# Editing a minibinder against a DUF1893 protein

The target was a DUF1893 domain-containing protein from Bacteroidales.

Target sequence: MDELIRLLNEGNYSCVVRQGEETRTFSRRGVADLYDLYATDRAFLKGAWLADKVIGKGAAALMVLGGVSRVWTRVVSTPALALLRKGGVEVAYAEEAPCIINRTRTGRCPLETLCDVSDNPVELYPVIEDFVRRVREAGEKEKTISEK

Starting binder sequence: GEEESYYPFLLKVRDEQGEPYLLYMYFSADDDDDDEDSYYIKYFELRTLDGDFVERFPADSNVLSYFRLQ

Every structure and outcome here came from computed predictions, not from measurements.

1. The first mutant combined F9N, D34V and D37A, and predicted affinity fell. On the binder's first strand, F9 had packed against target L114, V127, D130, F131 and R134. Asparagine kept only L114 and a hydrogen bond to D130. In a binder loop, V34 met target G139 and A37 lost target R29. Reduced hydrophobic packing was a plausible cause, though no edit was isolated. The start remained the working design.

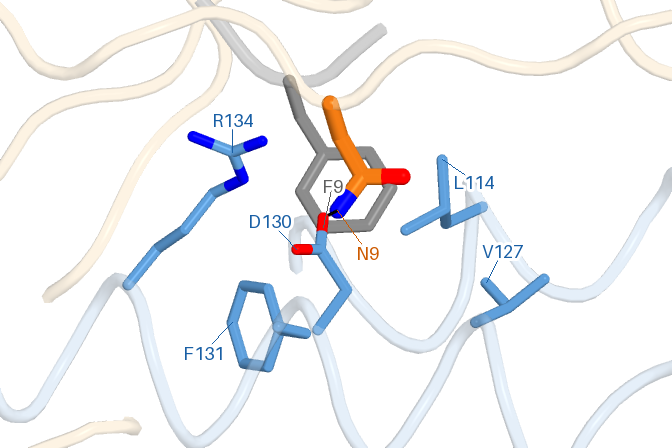
F9N with target L114, V127, D130, F131 and R134 (old side chain gray, new orange, target residues blue). In every panel, a dashed line is a polar contact in that particular model; only those that persist from model to model count as bonds in the text.

2. D34E left predicted affinity about the same and was not kept. This loop aspartate had only grazed target V135 and G139, and the longer glutamate merely brushed G139 and K143, suggesting a peripheral position.

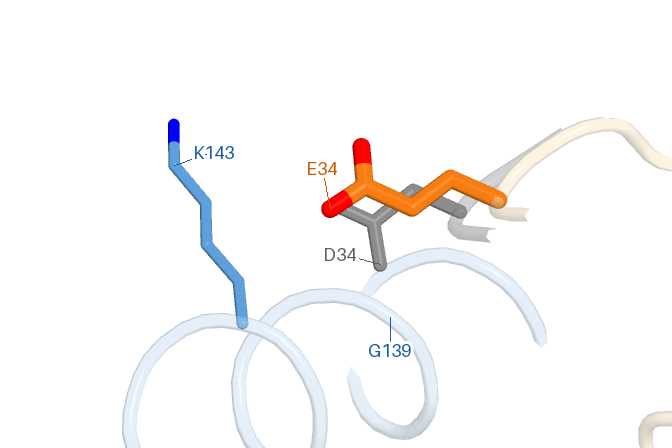
D34E with target G139 and K143.

3. With I41H, the modelled interface deteriorated sharply. I41, on the third strand, had rested against target P110 and T113, whereas the mutant could not be placed reliably. A polar ring probably suited that patch less than a branched hydrocarbon did.

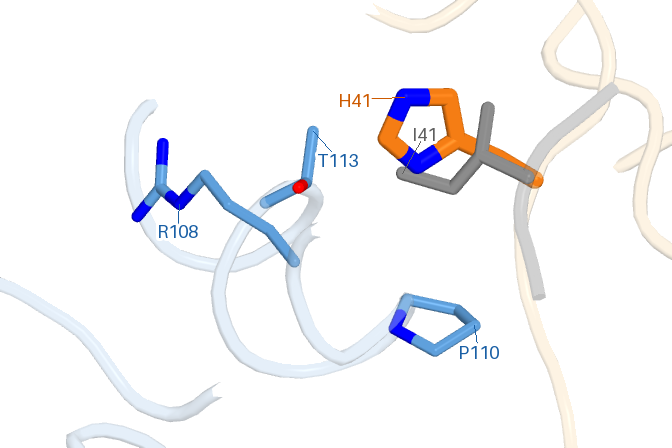
I41H with target R108, P110 and T113.

4. E36D made little difference to computed binding and was set aside. The loop glutamate had touched target G30 and F131 and hydrogen-bonded to the V31 backbone, while the shorter aspartate only skimmed target R29. The contacts did not explain why this loss was tolerated.

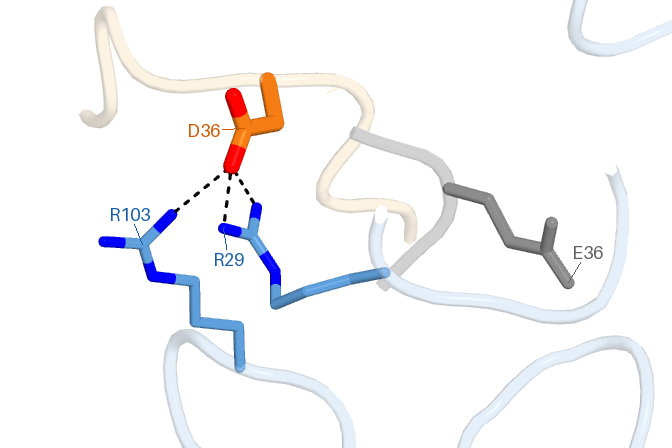
E36D with target R29 and R103, the old binder overlaid on the new pose.

5. Together, S38Y, Y39N and L64F were predicted to diminish binding. In the loop, Y38 packed against target R103 and T104, but the small, polar N39 lost target V135. On the binder's helix, F64 added target D116. Elsewhere, binder L11 lost target V127, D33 its salt bridge to target R103, and L69 its backbone hydrogen bond to target V117. These losses apparently outweighed the new packing.

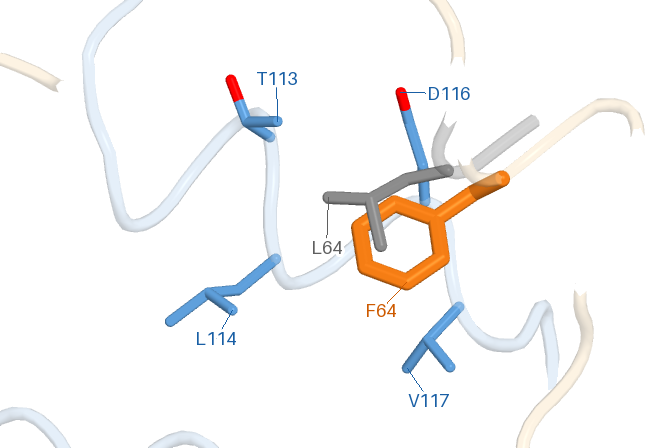
L64F with target T113, L114, D116 and V117.

6. After F67M, predicted affinity held roughly steady. Both loop side chains made only glancing contact around target V117. Binder F9 and L69 lost their packing against target V127 at no evident cost, and the working design stayed unchanged.

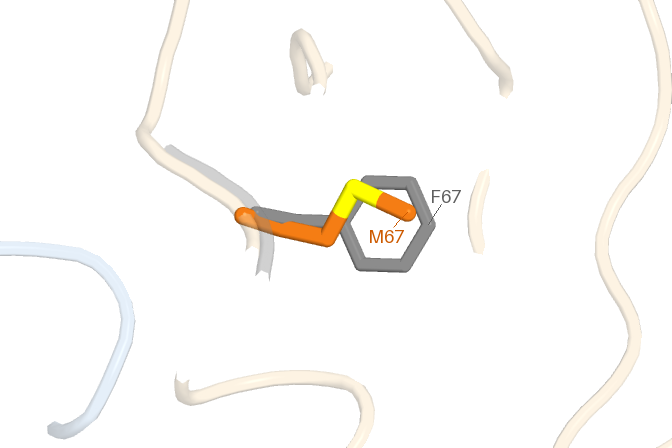
F67M, with no target residue near enough to draw.

7. The next mutant carried D30S, S38F and L64F, and computed binding went down steeply. In the loop, S30 gave up a hydrogen bond to target T104, while F38 lay against target R103. F64 broadened its contacts, but binder L11 lost target V117 and V127, and L69 again lost its backbone bond. Both L64F mutants thus hinted that the ring displaced its neighbors, although neither tested it alone.

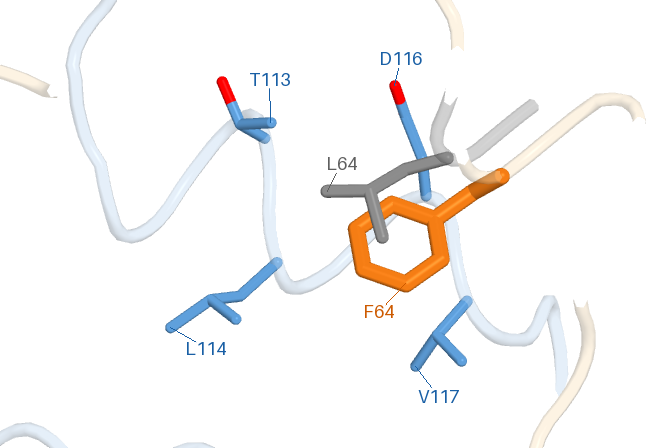
L64F with target T113, L114, D116 and V117.

8. With Y39F, the modelled interface improved. The loop tyrosine had packed against target P110 and V135, with a backbone hydrogen bond to N102. Phenylalanine instead sat against target V135 and A138, and binder E36 also reached V135, although F9 and L11 lost target V127. Removing the hydroxyl probably suited this nonpolar helix surface. This mutant became the working design.

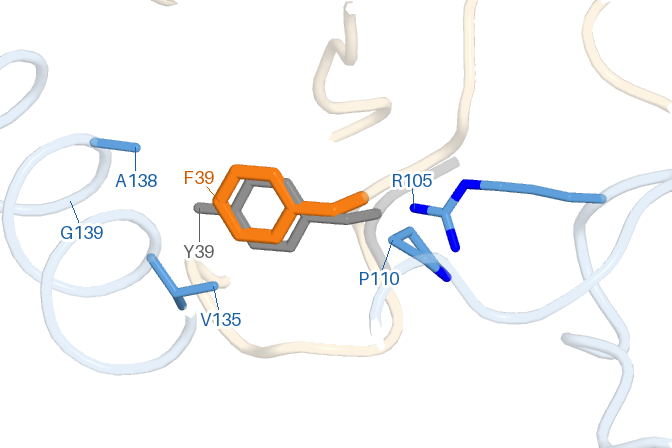
Y39F with target P110, V135, A138 and G139.

9. Y7L, F9M and D35R came next, and predicted affinity rose. Flexible, hydrophobic M9 kept the partners of F9 and regained target V127, as did binder L11, while F27 gained target F131. Against that, loop residue L7 lost a backbone hydrogen bond to target R134, and D37 a salt bridge to target R29. Binder R35 and D31 also sat near like charges, target R103 and E142 respectively. Better packing may have prevailed, but no single edit could be credited. All three entered the working design.

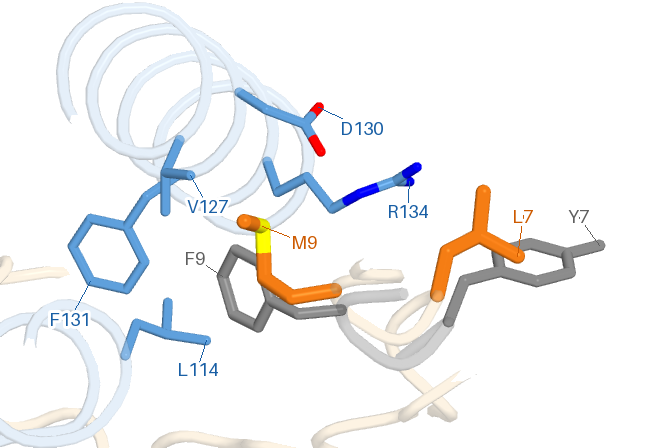
F9M and Y7L with target L114, V127, D130, F131 and R134.

10. Predicted affinity after Y6H, F27L and F67Y decreased. Loop residue Y6 had touched target A138 and hydrogen-bonded to E142, whereas the shorter histidine held no lasting contact. L27, on the second strand, retained target P110 and F131, and Y67 stayed marginal. Binder F39 lost its backbone bond to target N102, which the working design had recovered. Either loss could have contributed.

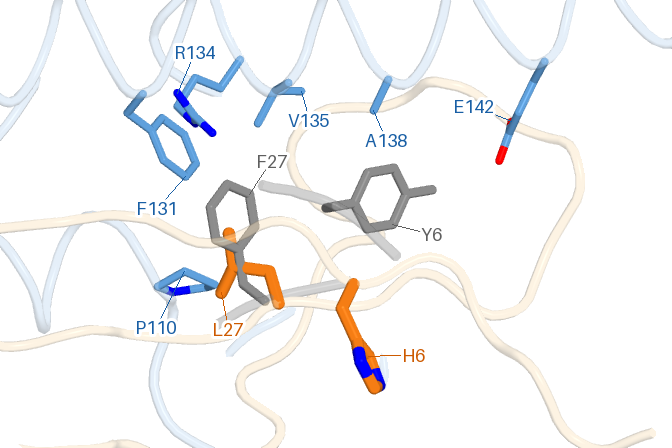
F27L and Y6H with target P110, F131, A138 and E142.

11. L69F was predicted to diminish binding greatly. Near the binder's C-terminus, the ring kept leucine's backbone bond to target V117 and its packing against V117 and V127, but traded E123 for P126. Binder F27 also lost target F131. The site may have fitted leucine's shape better, though these modest changes did not fully explain the drop.

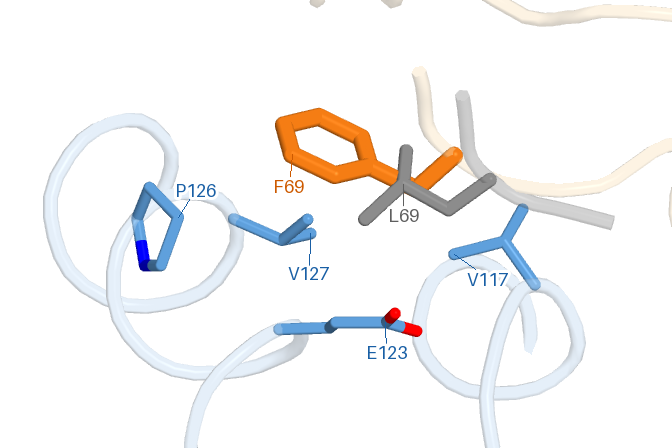
L69F with target V117, E123, P126 and V127.

12. F44H left the modelled interface about as good as before and was not adopted. On the third strand, histidine only brushed target T113, where phenylalanine had packed. Binder M25 gained contact with that threonine, perhaps compensating.

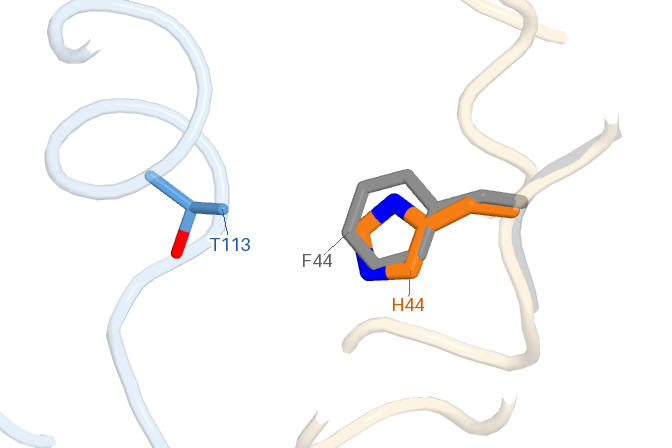
F44H with target T113.

13. At the same position, F44E sent computed binding far down. Glutamate made no stable target contact. Since histidine had been tolerated with little packing, the likelier problem was the negative charge or the absence of a ring.

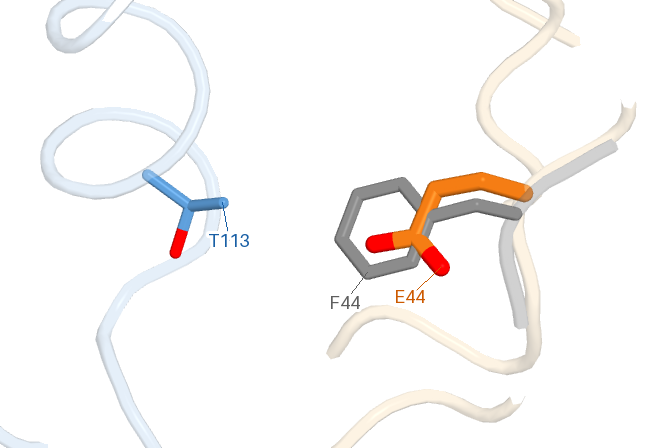
F44E with target T113.

14. When E36Y, F44Q and L69W were combined, predicted affinity fell sharply. No dependable binding pose emerged, so new contacts could not be read. The edits replaced a glutamate that had hydrogen-bonded to the target backbone at V31 and A32, removed the ring beside target T113, and added bulk beside target V117. Any could have mattered, and L69F had already cast doubt on the last.

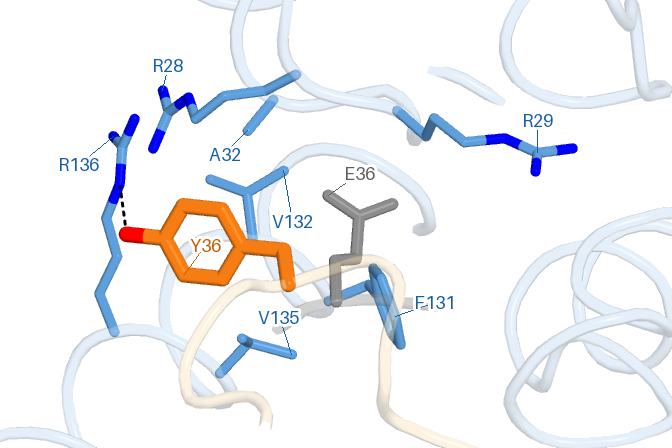
E36Y with target R29, A32, F131 and V135.

15. With F27W, R35Y and I41E, the modelled interface deteriorated severely. The binder shifted, taking position 27 from target P110 and F131 to R134 and V135. Y35 found no steady partner, E41 lost target T113 and scarcely reached P110, and F39 lost its bond to target N102. As with I41H, polarity at position 41 was a suspect, though the larger tryptophan could also have moved the binder.

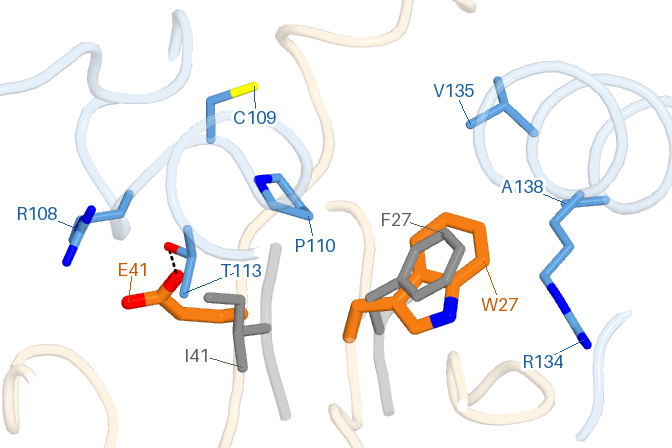
F27W and I41E with target P110, T113, R134 and V135.

16. For L11M, D37Y and F39A, predicted affinity decreased greatly. On the first strand, M11 kept leucine's partners, target L114, V117 and V127. Y37 added a hydrogen bond to target R29, and binder D30 and D32 formed salt bridges with target R103. However, A39 exchanged target V135 and A138 for P110, and binder E36 lost V135 too. The polar gains seemingly could not replace the ring's packing, although F39A was not tested alone.

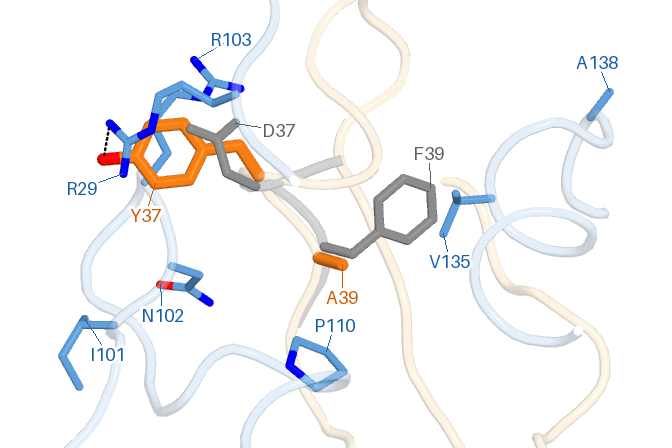
D37Y and F39A with target R29, N102, R103, P110, V135 and A138.

17. E55R left computed binding essentially unchanged and was not kept. Neither side chain at this fourth-strand position held a target contact, which probably explained why reversing the charge mattered so little.

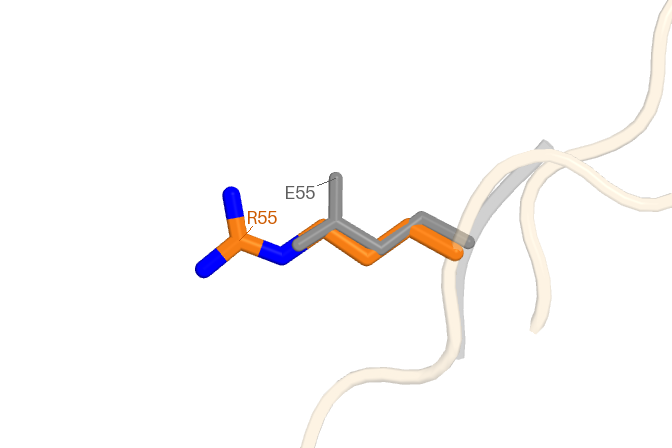
E55R, with no target residue near enough to draw.

The best design was mutant 9, carrying Y7L, F9M, D35R and Y39F. Its modelled interface was confidently predicted and greatly improved over the start.

Final binder sequence: GEEESYLPMLLKVRDEQGEPYLLYMYFSADDDDDREDSFYIKYFELRTLDGDFVERFPADSNVLSYFRLQ

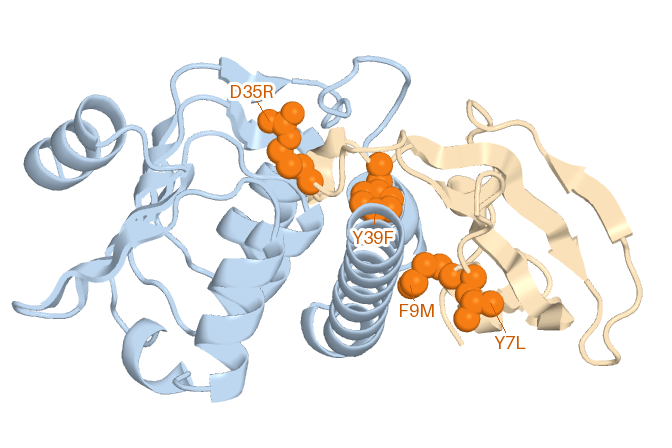
The final complex, with the target pale blue, the binder pale orange and side chains that differ from the start as orange spheres.

Overall, the predictions favored well-fitted hydrophobic side chains over the target's helical surface at P110 to V117 and V127 to A138. On the binder, that meant aliphatic M9, L11, M25, I41, L64 and L69, alongside F27, phenylalanine at 39, and phenylalanine or histidine at 44. Hydrogen bonds bordered this core, from Y6 to target E142 and from the backbones of D37, F39 and L69 to target R103, N102 and V117 respectively. Binder E36 also bonded to the target backbone, although aspartate served about as well.

The predictions most clearly disfavored a polar residue at 41, a negative charge at 44 and an aromatic ring at 69. Less certainly, because the edits came in groups, they also argued against a ring at 64, a small side chain at 39 and a polar one at 9.